An arginine sits in the middle of an exposed strand on the target, a cupin type-2 domain-containing protein from Actinomycetes. It offers a binder both a positive charge to pair with and a long side chain to lean against, with leucines and valines nearby.

The target sequence: MIDRRTLIRNGGAAAAGALGVTALVPTAATAAPTGDGPRDAHHHCPADHTGPTGAVDPSDPTSGVTRTVLQRHPSPAQGWDTVQTLVQIPKGKESGRHSHPGVEVGYLVRGDVLMLFDDGRVLRLRTGDPFFIPTGAIHNARNVGEETTMMLSTYVVDETKPLVTTYEHGPAASRP

The starting design, a 63-residue minibinder: QPRYFEMELTEEERKEFERLMEAIEEKIKLDPDDPDKDGRFGPDTREAYRKLHEFLDQVQKRQ

The two are predicted to dock like this:
């Protein structure tokens, strides 16, 4: 948000300084998760390495990572779902190498993260930064801060495929 | 507040980055998760992260 010049013209400009989204961003997230069947996510999320105890395993780089589906809706494009998740990555942990059958647009709610792509790209993301993952790009979100990372991720994905495809660790040379 | 979406690492910076990340992984293994520490890393792990952050900041400023 550049602050600068833009304090130019409008009502958001009345809060203009940094144009905080103060009064205009009500938290009226009224949408109850519709597909969130009440018990579905029961305590055994397959992608969750902590298991039911919640204990974080120091030897497992993805231990304690959670991906909570906040909402899921059909997209305007037939055959595609819009899915929104809250991803939480404990300090010292990572999401693991994975991909999605569609695009991901995300926002780092809290943290300091390296987004590591298999093709060698590295993004440094801090609280407030947006990011984009192209369809099928293999990536790994690595928490490099001292707090649990919180990422708000929205996906537009092929409704017939799983949201996450996980890949094993690559050769040592491919690790960042 | 600057925003950096992508870092461009030279070959030398890539090697240093990899070495820094490996050092962090090593220190984390020696830094057990202790609830009495209020979730903070121990001093050796924090030092490894500090070095990584300094490196990352230098790369970003170079860009």
């Amino acid at each position: 948000m550049i602050d600068r010049r833009t304090l130019i013209r409008n009502g958001g400009a009345a809060a203009a300084g940094a144009l905080g989204v103060t009064a205009l961003v009500p938290t009226a997230a009224t949408a109850a998760p519709t597909g969130d069947g009440p018990r579905d996510a029961h305590h055994h999320c397959p992608a969750d390495h902590t298991g039911p105890t919640g204990a974080v395993d120091p030897s497992d780089p993805t231990s304690g990572v959670t991906r909570t589906v906040l909402q899921r809706h059909p997209s305007p494009a037939q055959g595609w779902d819009t899915v929104q998740t809250l991803v939480q990555i404990p300090k010292g942990k990572e999401s693991g190498r994975h991909s999605h059958p569609g695009v991901e647009v995300g926002y780092l709610v809290r943290g300091d993260v390296l987004m590591l792509f298999d093709d060698g790209r590295v993004l440094r993301l801090r609280t407030g930064d947006p990011f984009f993952i192209p369809t099928g790009a293999i990536h790994n979100a690595r928490n490099v801060g001292e707090e649990t990372t919180m990422m708000l991720s929205t996906y537009v994905v092929d409704e017939t495929k799983p949201l996450v495809t996980t890949y094993e660790h690559g050769p040592a040379a491919s690790r960042p | 507040q600057p925003r950096y979406f992508e870092m461009e690492l030279t070959e030398e910076e890539r090697k240093e980055f990899e070495r820094l990340m490996e050092a962090i992984e090593e220190k984390i293994k020696l830094d057990p998760d202790d609830p009495d520490k209020d979730g903070r890393f121990g001093p050796d792990t924090r030092e490894a992260y500090r070095k990584l952050h300094e490196f990352l900041d230098q790369v970003q400023k170079r860009q």

That arginine is the target's Arg124, and the binder meets the surface around it with an N-terminal loop, two helices and the loop between them. All structures here are computer models, and every binding outcome is a prediction drawn from them rather than a measurement. Each trial is compared with the working design, the best one so far.

## Trial 1: Leu56 to Asp

Binder Leu56, in the second helix, rests against target Leu114 and Arg124. Can Asp take its place?

Prediction: Binding is greatly reduced, and the model finds no reliable pose. Although Asp could in principle pair with arginine, this spot probably needs a nonpolar side chain to cover target Leu114.

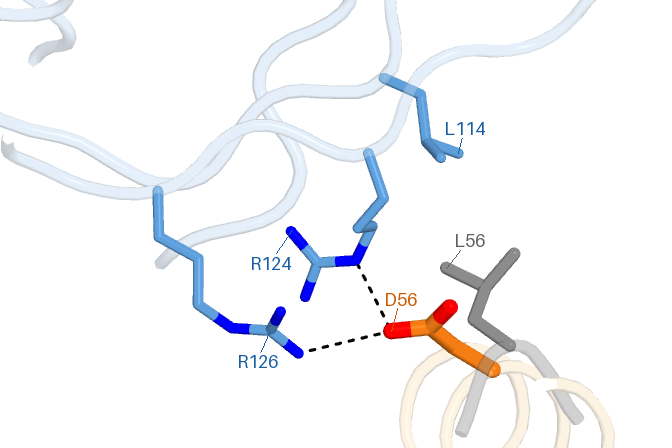
Leu56 to Asp, with the old side chain in gray, the new one in orange, and target Leu114, Arg124 and Arg126 in blue. Dashes in these pictures mark polar contacts in a single prediction; some don't hold up in repeat predictions, and the text doesn't count them.

## Trial 2: Glu25 to Trp

In the binder's first helix, Glu25 only grazes target Arg142. What does a bulky Trp do here?

Prediction: Binding is essentially unchanged. Trp reaches target Ser59 and Pro61, but those contacts apparently add little, and Glu25 stays.

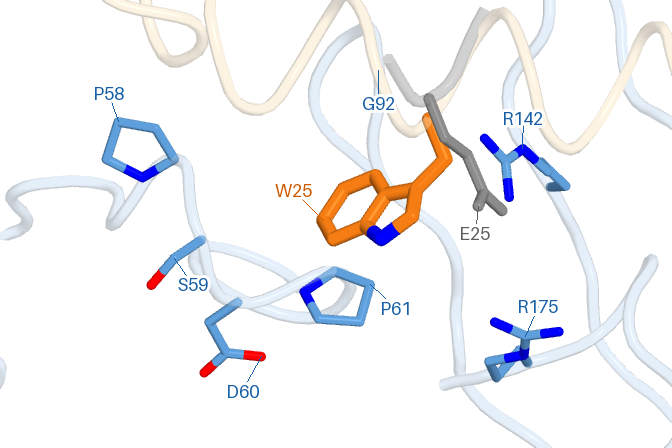
Glu25 to Trp, near target Ser59, Pro61 and Arg142.

## Trial 3: His53 to Gln

Binder His53, in the second helix, hydrogen-bonds to the backbone of target Val144. How does Gln compare?

Prediction: The replacement reduces binding. Gln keeps that bond and adds others to target Asp112 and Arg124, so the contacts don't explain the loss. Perhaps the rigid ring fits better.

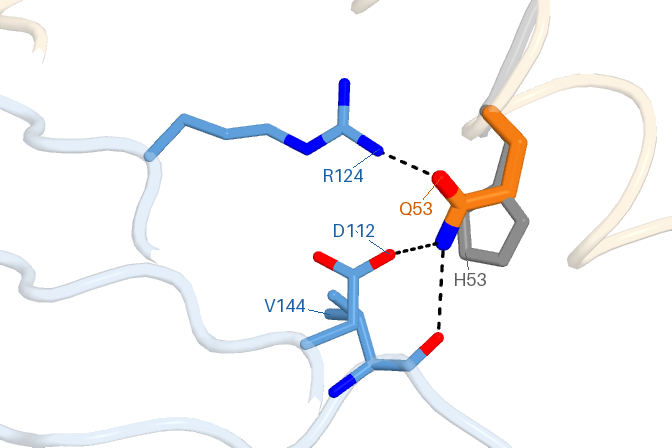
His53 to Gln, with target Asp112, Arg124 and Val144.

## Trial 4: Positions 7, 24 and 60

Binder Met7, in the N-terminal loop, touches target Val122 and pairs backbones with it. On the helices, Ile24 brushes target Arg142 and Gln60 hydrogen-bonds to target Arg126. What follows from Met7 to Arg, Ile24 to Val and Gln60 to Lys?

Prediction: Binding is sharply reduced, with no dependable pose. Adding positive charges beside an arginine-rich strand is a plausible cause, though no single replacement can be blamed.

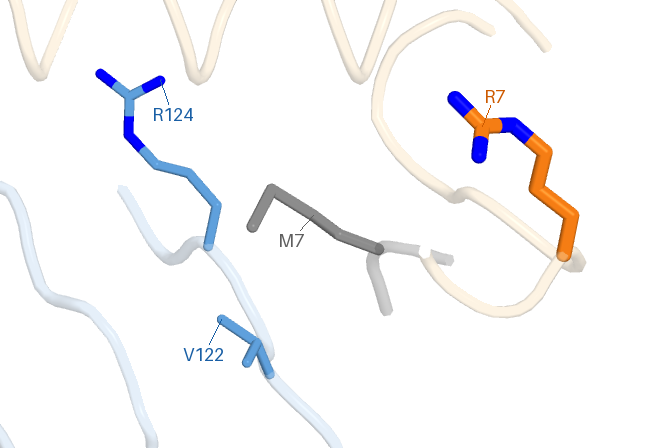
Met7 to Arg, laid onto the earlier design's pose beside target Val122 and Arg124.

## Trial 5: Met7 to Leu

What if binder Met7, with its side-chain and backbone contacts to target Val122, becomes Leu?

Prediction: Binding stays about the same. Leu preserves both interactions, suggesting that either nonpolar side chain serves. The working design keeps Met7.

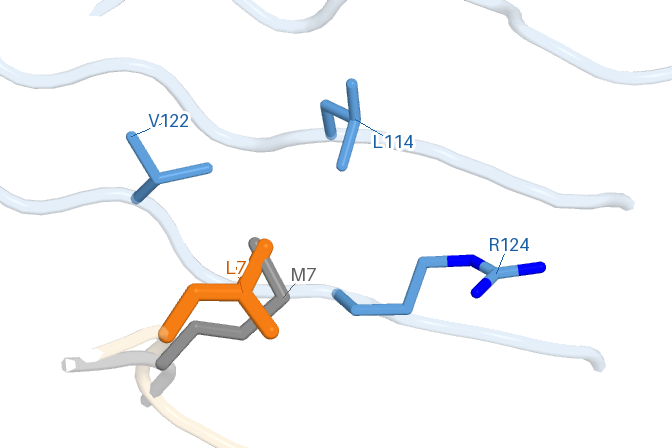
Met7 to Leu, with target Leu114, Val122 and Arg124.

## Trial 6: Phe5 to Ile

Phe5, in the binder's N-terminal loop, skims target Val122, Leu123 and Arg124. Does Ile behave differently?

Prediction: Binding is improved, and Ile5 joins the working design. The binder shifts, with Ile5 lying against target Leu125 and Asp129 and hydrogen-bonding backbone to backbone with target Arg124. Ile favors extended conformations, which may help the loop line up along the strand.

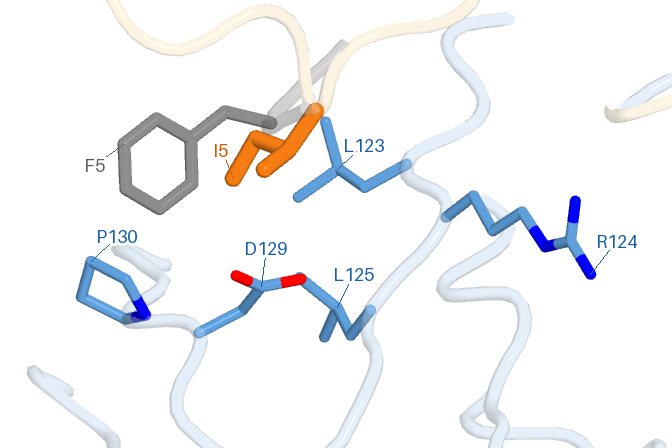
Phe5 to Ile, with the old binder laid onto the new pose beside target Arg124, Leu125 and Asp129.

## Trial 7: Positions 11, 12 and 14

In the binder's first helix, Glu11 and Glu12 make no lasting target contact, while Arg14 hydrogen-bonds to the backbone of target Gly120. What comes of Glu11 to Arg, Glu12 to Ile and Arg14 to Glu?

Prediction: Together they greatly reduce binding, leaving no convincing pose. A Glu side chain cannot donate the hydrogen bond that Arg14 supplies, which may matter, but the other replacements could contribute.

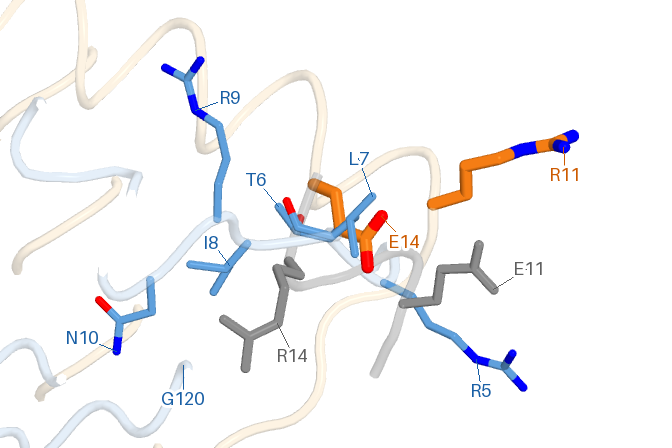
Arg14 to Glu and Glu11 to Arg, laid onto the earlier design's pose with target Gly120 and Arg5 through Asn10.

## Trial 8: Positions 6, 13 and 18

Binder Glu6 lies against target Arg121 and Leu123, while Glu13 and Glu18, in the first helix, have no regular target partner. How do Glu6 to Val, Glu13 to Asp and Glu18 to Asp fare?

Prediction: Binding is roughly unchanged, so none is kept. In a shifted pose, Val6 touches target Leu123, and binder Tyr4 gains target Leu123, Leu125 and Pro130. Meanwhile, binder Arg3 loses its salt bridge to target Asp129, and Ile5 leaves target Leu125 and Asp129. The gains and losses may cancel.

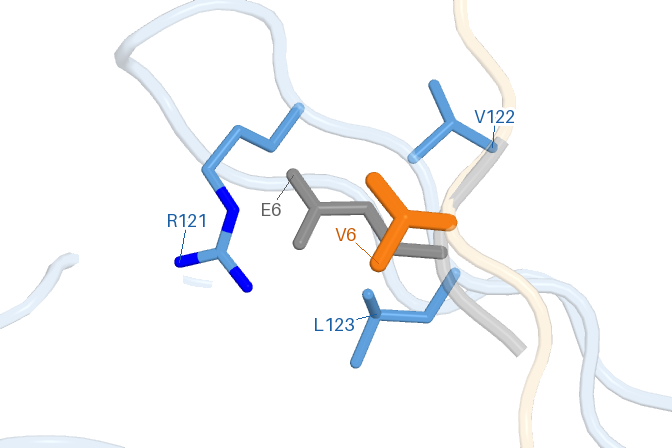
Glu6 to Val, beside target Arg121, Val122 and Leu123.

## Trial 9: Positions 13, 18 and 56

Binder Glu13 and Glu18 lack stable target contacts, whereas Leu56 meets target Leu114 and Arg124. What about combining Glu13 to Ile, Glu18 to Tyr and Leu56 to Asp?

Prediction: Binding is strongly reduced, and no trustworthy pose emerges. Leu56 to Asp does the same alone in trial 1, so it probably suffices to explain this.

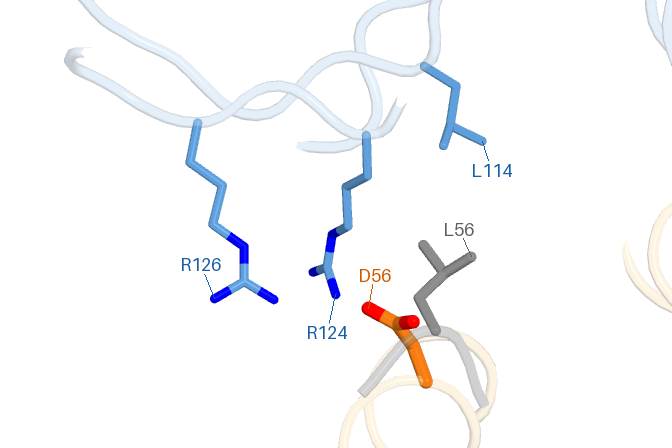
Leu56 to Asp, laid onto the earlier design's pose near target Leu114, Arg124 and Arg126.

## Trial 10: Lys15 to Ala

Lys15, in the binder's first helix, has no consistent contact with the target. Does trimming it to Ala matter?

Prediction: There is no appreciable change in binding. Ala finds no partner either, although the pose shifts and binder Gln60 settles against target Arg124. Lys15 seems dispensable but stays.

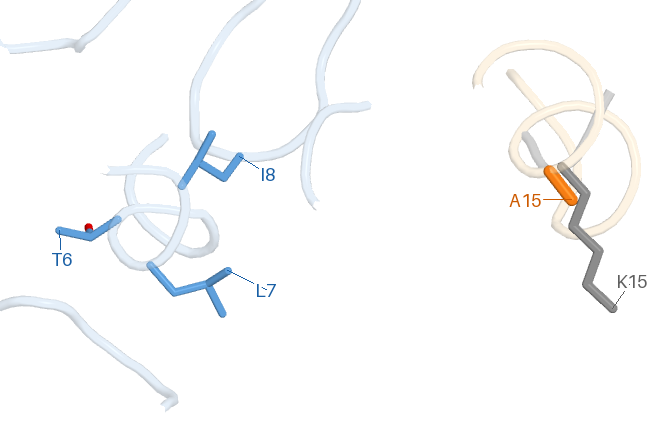
Lys15 to Ala, with target Thr6, Leu7 and Ile8.

## Trial 11: Leu56 to Gln

Can uncharged Gln stand in for binder Leu56 against target Leu114 and Arg124?

Prediction: Binding is greatly reduced, and the binder's placement becomes uncertain. With both Asp and Gln disfavored, the likely problem is lost nonpolar packing rather than charge alone.

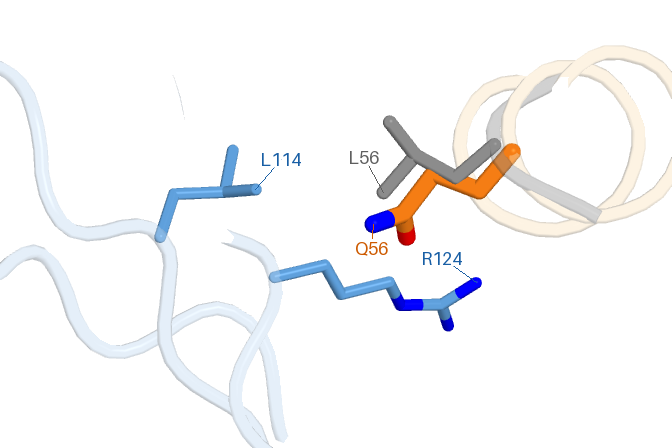
Leu56 to Gln, laid onto the earlier design's pose with target Leu114 and Arg124.

## Trial 12: Positions 9, 14 and 56

Binder Leu9, in the N-terminal loop, lightly touches target Val122. Arg14 bonds to target Gly120, and Leu56 covers target Leu114 and Arg124. What happens with Leu9 to Pro, Arg14 to Gly and Leu56 to Val?

Prediction: The combination severely reduces binding and yields no reliable pose. Pro restricts the backbone, Gly removes a bonding side chain and can loosen a helix, and Val has less reach than Leu. Any of these could be responsible.

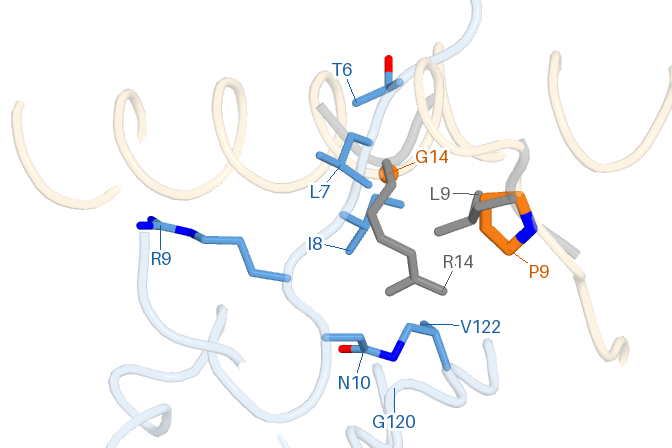
Arg14 to Gly and Leu9 to Pro, laid onto the earlier design's pose near target Gly120 and Val122.

## Trial 13: Glu25 to Asp

In the working design, Glu25 now forms a salt bridge with target Arg142. What does shortening it to Asp do?

Prediction: The replacement improves binding and is carried forward. Asp keeps the salt bridge, the pose shifts, and binder Ile5 gains contact with target Leu123. The shorter link may let the binder seat better. Since Trp is tolerated here in trial 2, charge alone is an unlikely explanation.

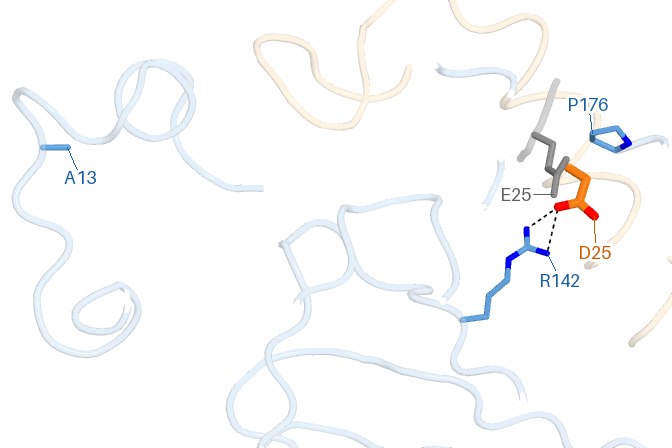
Glu25 to Asp, with target Arg142, Ala13 and Pro176.

## Trial 14: Met7 to Leu

Binder Met7 now touches target Arg124 as well as Val122. Does Leu make a difference in this setting?

Prediction: Again, binding is about the same, and Met7 remains. Leu retains the packing and backbone pairing, which probably matter more than the side chain's exact shape. Binder Gln60 picks up a hydrogen bond to target Arg124 without evident benefit.

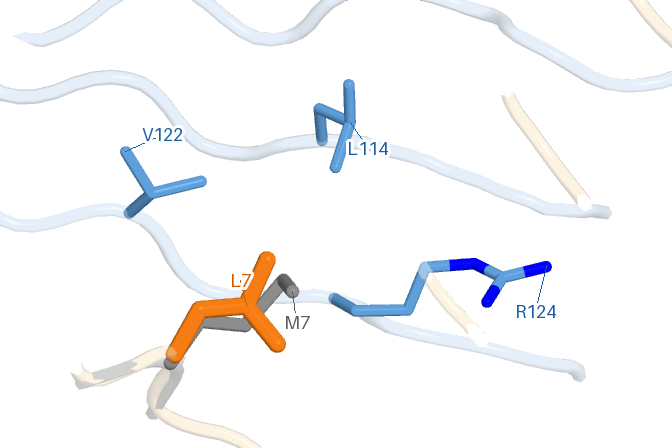
Met7 to Leu, beside target Leu114, Val122 and Arg124.

## Trial 15: Gln60 to Asp

Near the end of the binder's second helix, Gln60 leans on target Arg124 and hydrogen-bonds to target Arg126. How does a negatively charged Asp fare?

Prediction: Binding is effectively unchanged, so Gln60 stays. The pose shifts and Asp forms salt bridges with both arginines. The cost of stripping water from these charges may offset their attraction.

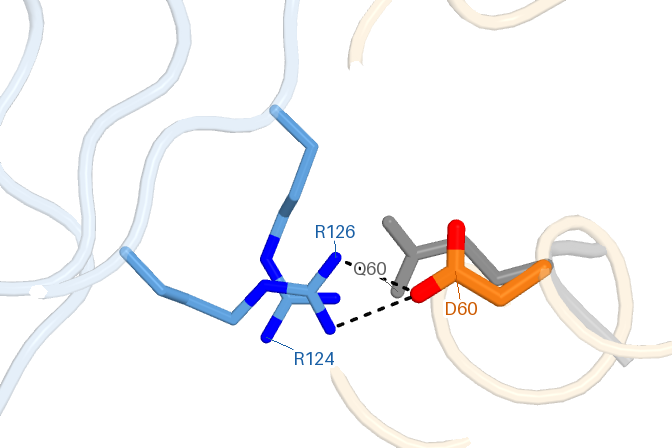
Gln60 to Asp, with target Arg124 and Arg126.

## Trial 16: Positions 21, 33 and 60

Binder Met21, in the first helix, contacts target Leu114 and Arg142. Asp33, in the connecting loop, has no steady target partner, and Gln60 meets target Arg124 and Arg126. What results from Met21 to Leu, Asp33 to Pro and Gln60 to Glu?

Prediction: Binding is improved, and all three enter the working design. In the shifted pose, Leu21 touches only target Arg142, and Glu60 forms a salt bridge with target Arg126. Pro33 makes no lasting contact, but its neighbor Pro32 now meets target Pro58. A stiffer loop, better packing or a better-placed charge could each help, and this trial cannot separate them.

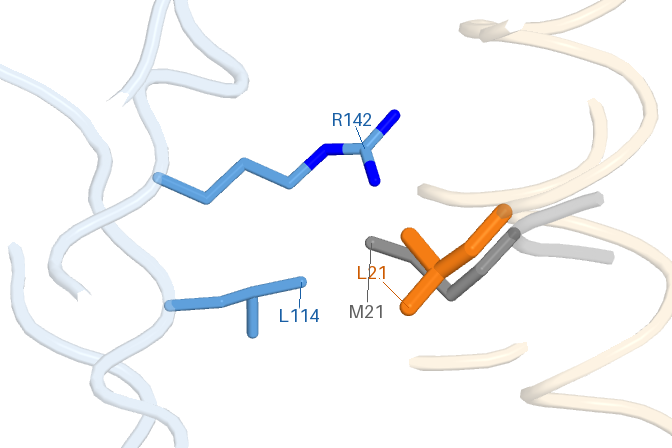
Met21 to Leu, with target Leu114 and Arg142.

## Trial 17: Asp34 to Ser

Asp34, also in the binder's connecting loop, makes no persistent target contact. Does Ser alter anything?

Prediction: Binding remains much the same, presumably because Ser doesn't engage the target either. Asp34 is retained.

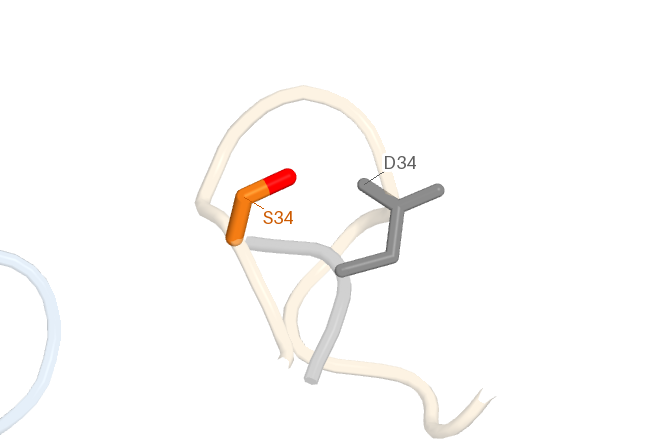
Asp34 to Ser, with no target residue close enough to be drawn.

## What this target wants

The best design overall carries Phe5 to Ile, Met21 to Leu, Glu25 to Asp, Asp33 to Pro and Gln60 to Glu. Its predicted binding is greatly improved over the start, and its interface is modeled with confidence.

Its sequence: QPRYIEMELTEEERKEFERLLEAIDEKIKLDPPDPDKDGRFGPDTREAYRKLHEFLDQVEKRQ

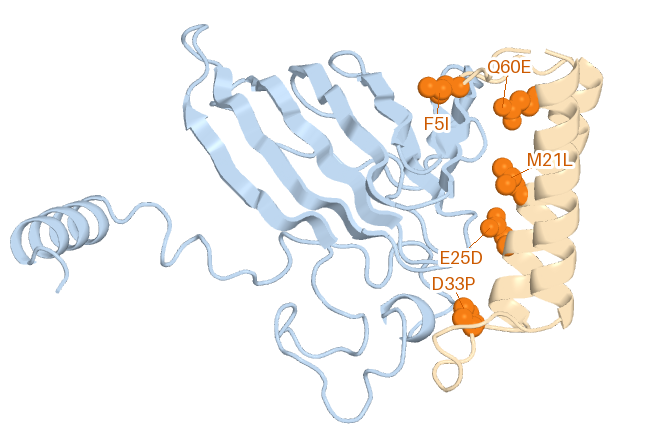
The final complex, with the target in pale blue, the binder in pale orange and the side chains that differ from the start as orange spheres.

The predictions favor a binder loop that pairs its backbone with target Val122 and Arg124, using Ile at position 5 and Met or Leu at position 7. They also favor nonpolar cover for target Leu114, supplied by binder Leu56. Binder Phe17 shares that patch, while Tyr49 and Leu52 cover target Val144, though these three go untested.

Around this center, the favored design sets acidic side chains against target arginines: binder Asp25 with Arg142, Asp57 with Arg124, and Glu60 with Arg126. Binder Arg3 pairs with target Asp129, and Arg14 and His53 bond to the target backbone at Gly120 and Val144, respectively.

The predictions argue most clearly against Asp or Gln at binder position 56, and also against Gln at 53. On the weaker evidence of combined replacements, they discourage removing Arg14 or putting positive charges at 7 and 60. Extra hydrogen bonds and salt bridges do not reliably improve predicted binding, so the nonpolar center and backbone pairing look like the features to secure first.